Engineer: The target is the bacterial large ribosomal subunit protein uL23: MNRPVSEVLVAPVLSEKSVTMKDTQNRYTFKVCSAANKVDIKKAVETLFKVKVDKVRTMNFMGKMHKVGRYEGRRSDWKKAVVTVKAGQKIDLTDLPK

The starting antibody Fv, numbered sequentially along each chain, is: VH: QVQLQQSRAELARPGASVKMSCKASGYFFPYPRDQWVKQRPGQALEWIGYIIRVFGYVKNNQKFKDKATLTADKSSSTAYMQLSSLTSDDSAVYYCARQESTTVYWGQGTTLTVSS VL: DIVLTQSPAILSVTPGDSVSLSCRASQSVLTNLHWYQQRSHESPRLLITYADDLKSGIPSRFSGNGSGTDFTLNINSVETEDFGMYFCQQDNPRSSTFGGGTKLEIK

Co-folded model of the target and the binder:
Amino acid sequence: MNRPVSEVLVAPVLSEKSVTMKDTQNRYTFKVCSAANKVDIKKAVETLFKVKVDKVRTMNFMGKMHKVGRYEGRRSDWKKAVVTVKAGQKIDLTDLPK
Amino acid sequence: QVQLQQSRAELARPGASVKMSCKASGYFFPYPRDQWVKQRPGQALEWIGYIIRVFGYVKNNQKFKDKATLTADKSSSTAYMQLSSLTSDDSAVYYCARQESTTVYWGQGTTLTVSS
Amino acid sequence: DIVLTQSPAILSVTPGDSVSLSCRASQSVLTNLHWYQQRSHESPRLLITYADDLKSGIPSRFSGNGSGTDFTLNINSVETEDFGMYFCQQDNPRSSTFGGGTKLEIK
Repeated sequence: MNRPVSEVLVAPVLSEKSVTMKDTQNRYTFKVCSAANKVDIKKAVETLFKVKVDKVRTMNFMGKMHKVGRYEGRRSDWKKAVVTVKAGQKIDLTDLPK
Repeated sequence: QVQLQQSRAELARPGASVKMSCKASGYFFPYPRDQWVKQRPGQALEWIGYIIRVFGYVKNNQKFKDKATLTADKSSSTAYMQLSSLTSDDSAVYYCARQESTTVYWGQGTTLTVSS
Repeated sequence: DIVLTQSPAILSVTPGDSVSLSCRASQSVLTNLHWYQQRSHESPRLLITYADDLKSGIPSRFSGNGSGTDFTLNINSVETEDFGMYFCQQDNPRSSTFGGGTKLEIK
């Protein structure tokens, strides 16, 4: 699905690992735009969720290959961000704009 | 660095509508949250709502749901607030405030006077 | 429906005094509490974000603390330009509320 303008934060990542980090370490995982840097991600999270971000860590992923040959059928690269929120604050993921 | 310029003072009759503007200049931020705040003379600030221009997303204070309509021009950095069915209680200074990250920039305010 | 109660309503002091202004929330706002200064006929000026984060350009005589429901703005050695109104604000993505204000005036 093609995302609209200002797509720094694409979606939350809700896996067993990411939920554990949320509950125990106040760390929130997002799928983010591959062009977004840590400053963009920090600002987006702080603006959208009204929290202060202590740390952003990013990880890049290559898109999966669909077929033989690595050029055709390959999905877009994507990026994951792990955002550490200031102690005593929380993100409510239902507050994302719909 | 960001500067917010609000539209000029308004004088309106009861029952009319007015539309105020808030134009930002300077630094570009892709997700600004443009808020509107009411302040009657000698009174506290009241939050009206906000718009996130790039999504067209609006959140209103329930108190102002039928009073204030928030919009924005997608191609310019301008937010608008329309107040409808004006009464003397709507006479106040109205501020726009742009949130970017943990920073908030304030406009100079627009004074609305509703003459009875 | 978060209500912020500021006290005292008026605080009369001599320049050089140190003061504390209180803001209490009707329910926990975690650390989402901000402090503003407003001089007569001026726009609000953000002093402190997230309870204790002093904004760039604000003199270091200002500080904030608190979490949950009880918050304090401190002004060490009040200067003549500090007189005016002070408001606390809570906000989150769903709503925002301002306190009624504390007037800091010269004794």

Analyst: All structures and binding outcomes here are computed rather than measured.

Engineer: What happens with H:Q99R and H:T102I, both in CDR-H3?

Analyst: This mutant is predicted to bind much more weakly, and its placement is uncertain. In the baseline, H:Gln99 hydrogen-bonds to target Lys50 and H:Thr102 rests against target Glu46. Arginine beside that lysine may be repelled.

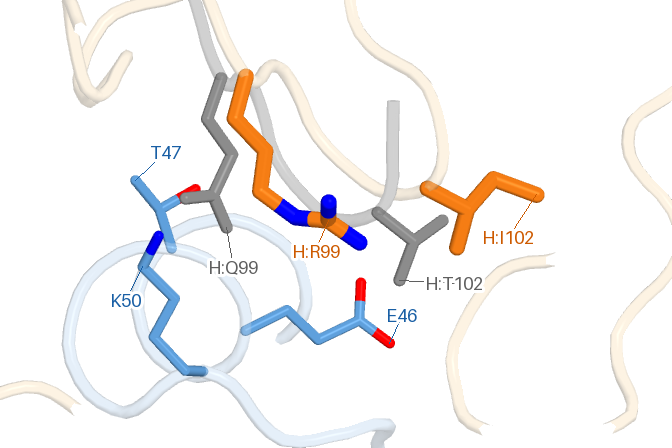
H:Q99R and H:T102I overlaid on the baseline pose near target Glu46, Thr47 and Lys50, with old side chains gray, new ones orange and target residues blue. In every panel, a dashed line is a polar contact in that particular model; the description keeps to bonds found in a majority of the models.

Engineer: And H:F29Y, L:Y50H, L:P93N and L:R94E?

Analyst: They are expected to reduce affinity, with no reliable pose. Taking unprefixed residues as the target's, H:Phe29 lies against Lys43 and Thr47, L:Tyr50 covers Lys50 through Lys52, and L:Pro93 meets Phe49. L:Arg94 pairs with Asp92 and Asp95, which would probably repel glutamate.

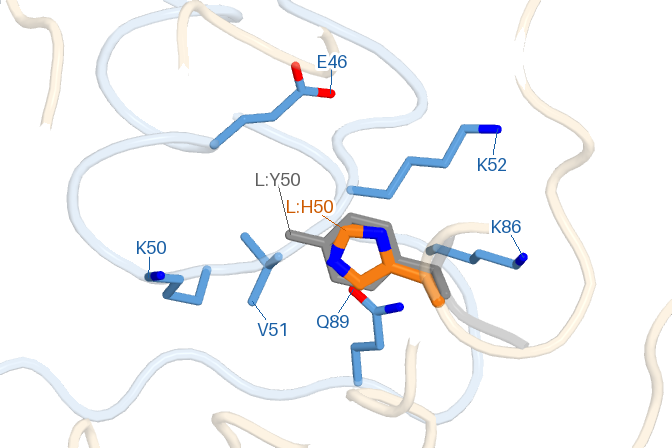
L:Y50H overlaid on the baseline pose near target Lys50, Val51 and Lys52.

Engineer: What about H:Y31R with H:F55L?

Analyst: The pair is predicted to be harmless but no gain, so the baseline stays. Position H:31 trades a hydrogen bond to the Ser6 backbone for a salt bridge with Glu7, while H:Leu55 only grazes Pro97, where phenylalanine packs. These changes may cancel.

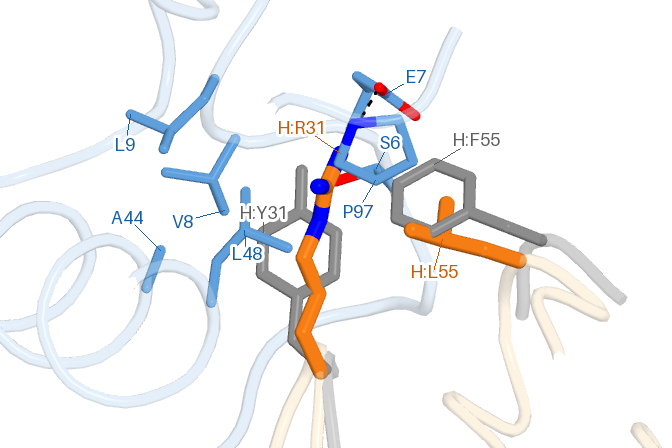
H:Y31R and H:F55L near target Ser6, Glu7 and Pro97.

Engineer: How do H:V54Y, L:L30S, L:D52N and L:N92H fare?

Analyst: Weaker binding is predicted. H:Tyr54 gains packing on Ser6 and L:Ser30 bonds to the Gly88 backbone, but L:His92 loses a faint contact with Lys50. L:Asn52 turns a salt bridge with Lys86 into a hydrogen bond, and that lost charge may outweigh the gains.

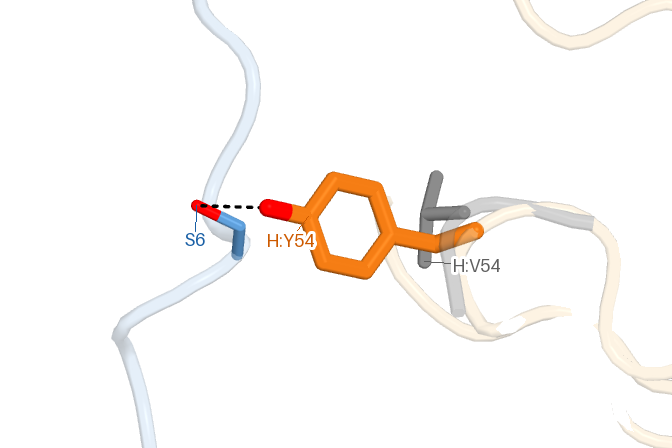
H:V54Y beside target Ser6.

Engineer: Suppose we combine H:Y57F, H:S101N, L:T31E and L:N92K.

Analyst: That is predicted to be very harmful, and the new contacts cannot be assigned. In the baseline, H:Tyr57 leans on Pro97, L:Thr31 bonds to Gln89, and H:Ser101 bonds to Glu46 and Thr47. Asparagine may crowd the serine's site, and L:Lys92 could put like charge near Lys50.

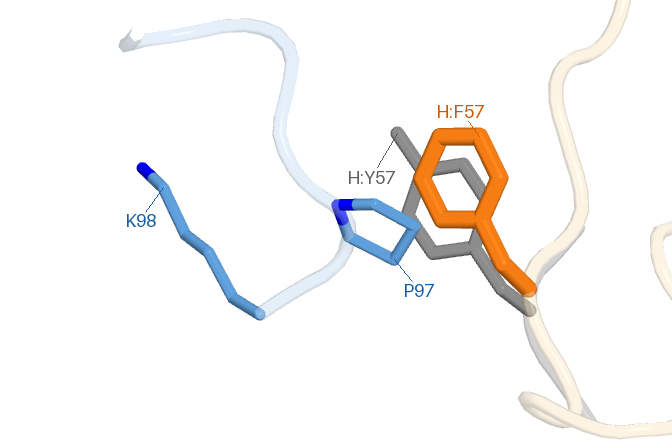
H:Y57F overlaid on the baseline pose near target Pro97 and Lys98.

Engineer: What does H:P32Y do alone?

Analyst: It is expected to enhance affinity and becomes the baseline. The proline has no lasting contact, and the tyrosine only brushes Thr47. However, H:Phe29 now reaches Asp40, the H:Tyr31 backbone bonds to Thr47, and H:Phe55 meets Leu48. Replacing a rigid proline may let CDR-H1 settle against this helix.

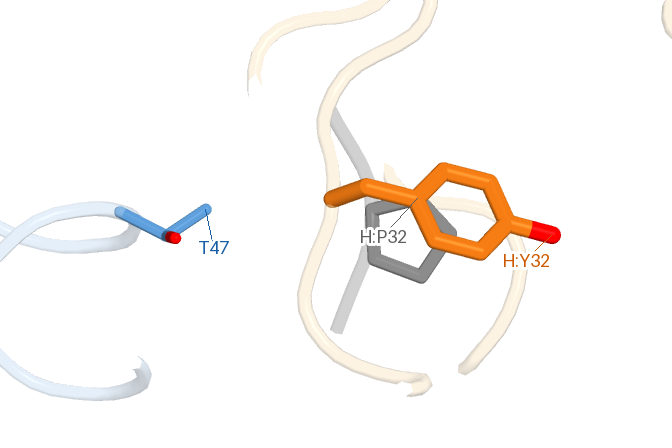
H:P32Y beside target Thr47.

Engineer: And L:L30Y with L:D91N?

Analyst: A large drop in affinity is predicted, with no dependable pose. L:Leu30 packs against Lys90, where tyrosine may be too bulky. The salt bridge from L:Asp91 to Lys50 also goes, but the two effects cannot be separated.

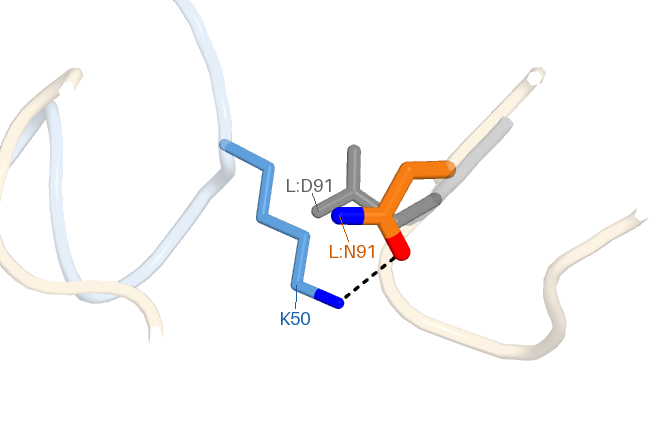
L:D91N beside target Lys50.

Engineer: What about H:F29W, H:Y31W, H:V54F and H:S101N?

Analyst: This mutant is predicted to bind far more weakly, and its pose is unresolved. H:Phe29 already lies against Asp40, Lys43 and Ala44, H:Tyr31 sits among Val5, Val8 and Leu48, and H:Val54 skims Ser6. Larger rings may overfill this surface, and H:Ser101 is again replaced.

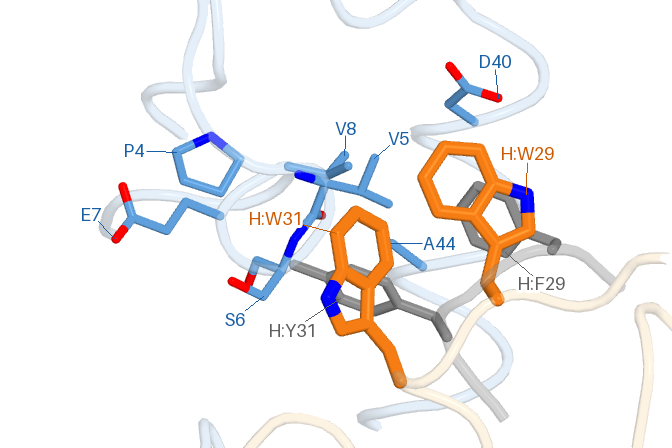
H:Y31W and H:F29W overlaid on the baseline pose near target Val5, Val8, Asp40 and Ala44.

Engineer: How about H:Y31L with L:T31I?

Analyst: These are predicted to be helpful, and both carry forward. H:Leu31 gives up tyrosine's hydrogen bonds but still packs on Ala44, Thr47 and Leu48, a largely nonpolar patch that plausibly suits it. L:Ile31 packs against Lys86 and Gln89, while L:Asn32 takes over hydrogen bonding to Gln89. H:Thr102 loses its contact with Glu46.

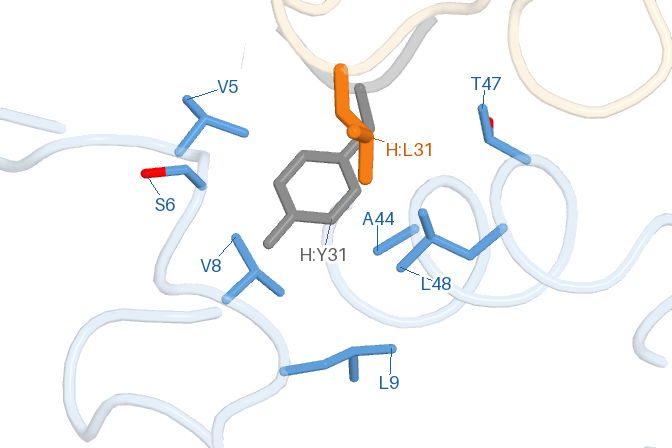
H:Y31L near target Ala44, Thr47 and Leu48.

Engineer: What comes of H:F29Y, H:R33A, H:Y57N and L:N92S?

Analyst: Tighter binding is predicted, making this the baseline. H:Tyr29 keeps the ring against Val5 and Lys43 and adds a hydrogen bond to Asp40. H:Ala33 forfeits arginine's bonds to the Thr47 and Leu48 backbone, but removing positive charge beside Lys50 may compensate. H:Asn57 retains only slight contact with Pro97, and L:Ser92 stays marginal. H:F29Y also appears in an earlier, unfavorable combination, so its own share is unclear.

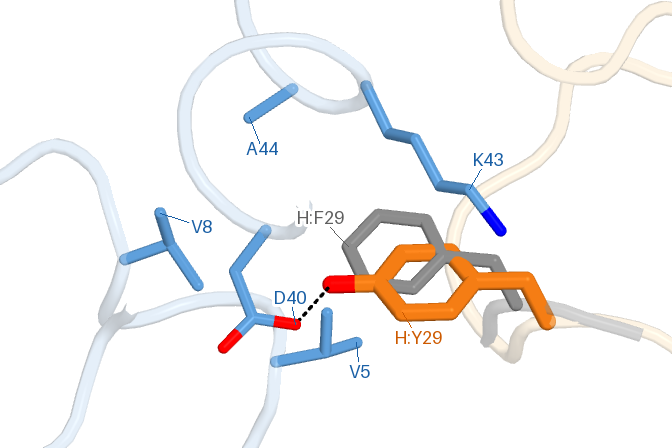
H:F29Y near target Val5, Asp40 and Lys43.

Engineer: And H:Y29H with L:D53G?

Analyst: They are expected to reduce affinity. H:His29 keeps Lys43 but loses Val5 and the Asp40 bond. Glycine removes L:Asp53's salt bridges to Lys52 and Lys86. Either loss could explain it.

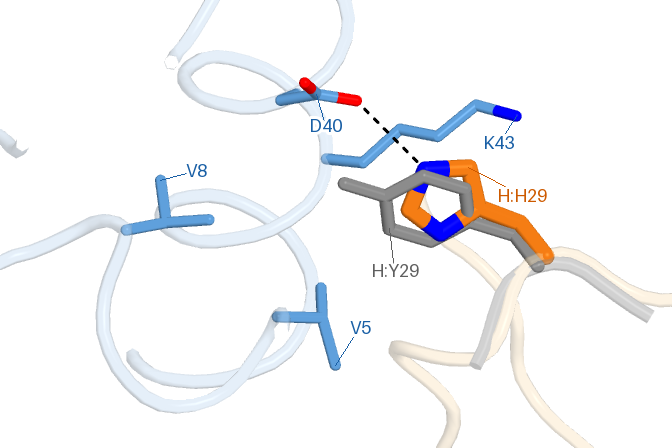
H:Y29H near target Val5, Asp40 and Lys43.

Engineer: What if we make H:Y29F, H:L31Y, H:Y32A and H:N57Y?

Analyst: The set is predicted to be harmful. H:Tyr31 bonds to the Val8 and Leu9 backbone, H:Tyr57 regains Pro97, and H:Ala32 still brushes Thr47. But H:Phe29 cannot bond to Asp40, and CDR-H3 loses both the H:Glu100 salt bridge to Lys43 and H:Thr102's packing on Glu46. Local gains apparently come at a neighboring loop's expense.

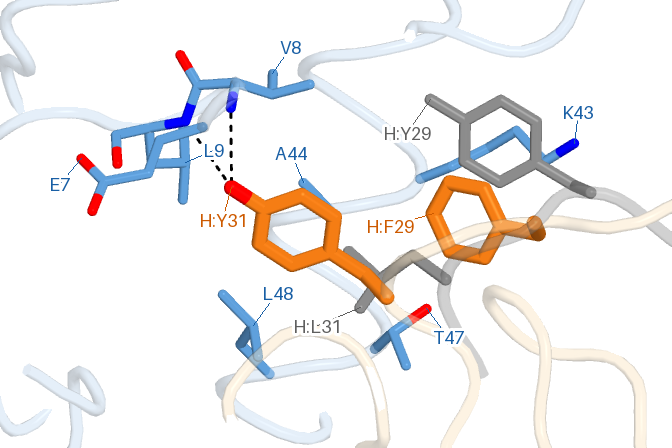
H:L31Y and H:Y29F near target Val8, Leu9, Lys43 and Thr47.

Engineer: How does H:Y29F do with H:Q99R?

Analyst: The prediction is much weaker binding. H:Phe29 still touches Asp40, without the hydrogen bond. H:Arg99 lies against Lys50 but loses glutamine's bond to it. Both mutants containing this arginine fare very poorly, which suggests charge repulsion, though neither isolates it.

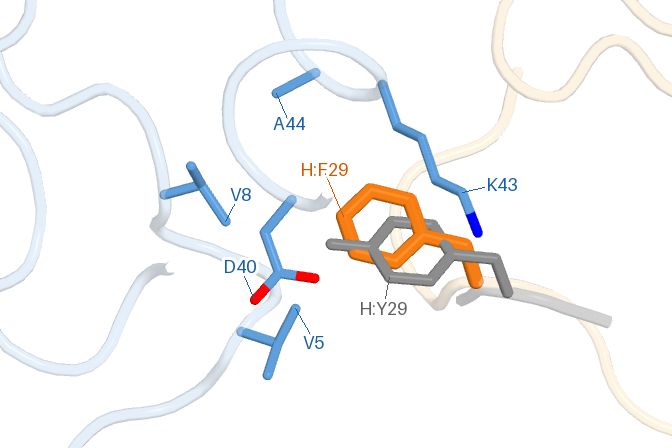
H:Y29F near target Val5, Asp40 and Lys43.

Engineer: What about H:R53Q with L:D91V?

Analyst: This mutant is predicted to bind more tightly and becomes the baseline. Position H:53 has no stable contact before or after, and L:Val91 abandons the Lys50 salt bridge. Meanwhile H:Tyr50 gains packing on Lys50, H:Ile52 meets Leu48, and H:Gln99 bonds to the Glu46 backbone. The gain may come from this repacking or from less positive charge on the heavy chain. That salt bridge appears dispensable, so its loss alone may not explain the earlier L:D91N mutant.

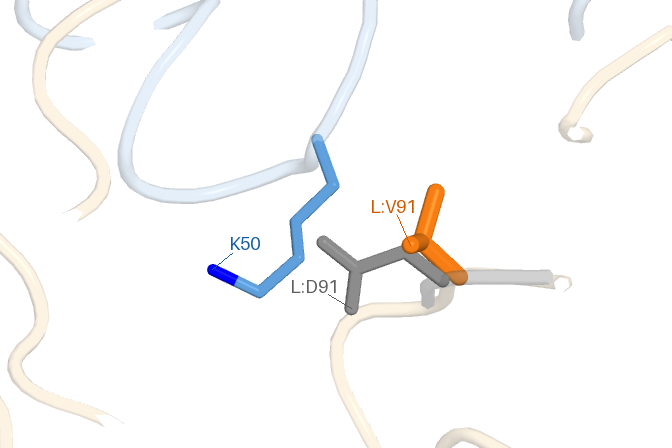
L:D91V beside target Lys50.

Engineer: And H:E100Y with H:S101Y?

Analyst: They are expected to reduce affinity sharply. H:Tyr100 loses the Lys43 salt bridge. H:Tyr101 bonds to Lys43 instead of Glu46 and Thr47, and H:Ile52 loses Leu48. The rings seem a poor substitute for an acid and a small hydroxyl side chain.

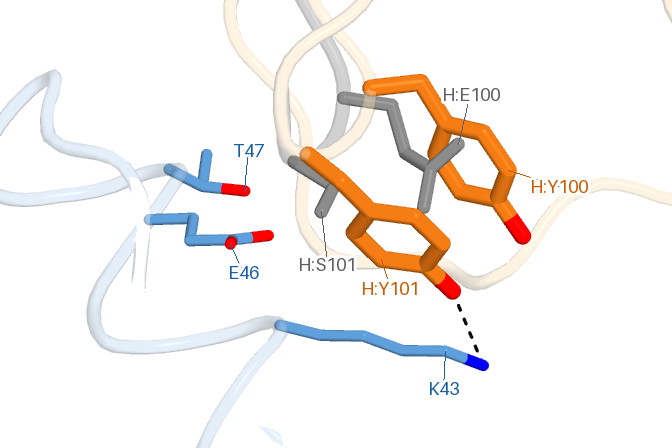
H:S101Y and H:E100Y near target Lys43, Glu46 and Thr47.

Engineer: What happens with H:N57G, H:T102R, L:L30K and L:Y50R?

Analyst: These are predicted to be very harmful, leaving no trustworthy pose. H:Asn57 contributes little contact, but H:Thr102 adjoins Lys52, L:Leu30 meets Lys90, and L:Tyr50 lies across Lys50, Lys52 and Lys86. Positive charges at those sites probably face repulsion, and the tyrosine's broad packing is lost.

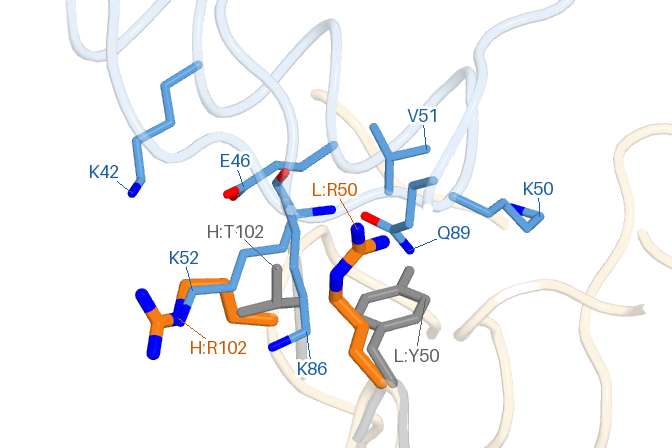
L:Y50R and H:T102R overlaid on the baseline pose near target Glu46, Lys50, Lys52 and Lys86.

Engineer: Which design is best overall?

Analyst: The baseline reached with H:R53Q and L:D91V, which also carries H:F29Y, H:Y31L, H:P32Y, H:R33A, H:Y57N, L:T31I and L:N92S. It is predicted to bind far more tightly than the start, with a confidently modelled interface: VH: QVQLQQSRAELARPGASVKMSCKASGYFYPLYADQWVKQRPGQALEWIGYIIQVFGNVKNNQKFKDKATLTADKSSSTAYMQLSSLTSDDSAVYYCARQESTTVYWGQGTTLTVSS VL: DIVLTQSPAILSVTPGDSVSLSCRASQSVLINLHWYQQRSHESPRLLITYADDLKSGIPSRFSGNGSGTDFTLNINSVETEDFGMYFCQQVSPRSSTFGGGTKLEIK

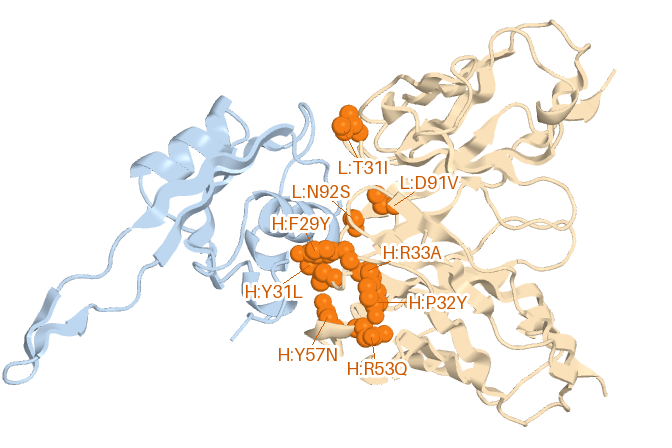
The final complex, with the target pale blue, the binder pale orange and side chains that differ from the start as orange spheres.

Engineer: What does this target want from a binder?

Analyst: The predictions favor nonpolar side chains over Val5, Ala44, Thr47 and Leu48, supplied by H:Leu31, H:Ile52 and H:Phe55, with H:Tyr29 reaching Asp40 and tyrosine rather than proline at H:32. CDR-H3 supplies polar partners: H:Gln99 for Lys50, acidic H:Glu100 for Lys43, and small H:Ser101 for Glu46 and Thr47.

On the light chain, they favor aromatic L:Tyr50 across Lys50 through Lys52, aliphatic L:Leu30 and L:Ile31 near Gln89, and acidic L:Asp52 and L:Asp53 facing Lys86 and Lys52. Positive charge suits L:Arg94, opposite Asp92 and Asp95, and L:Pro93 covers Phe49.

Most edits come in groups, so individual preferences remain inferences. The predictions argue against adding positive charge beside the target's lysines, removing the CDR-L2 acids, enlarging H:Ser101, or crowding CDR-H1 with tryptophans.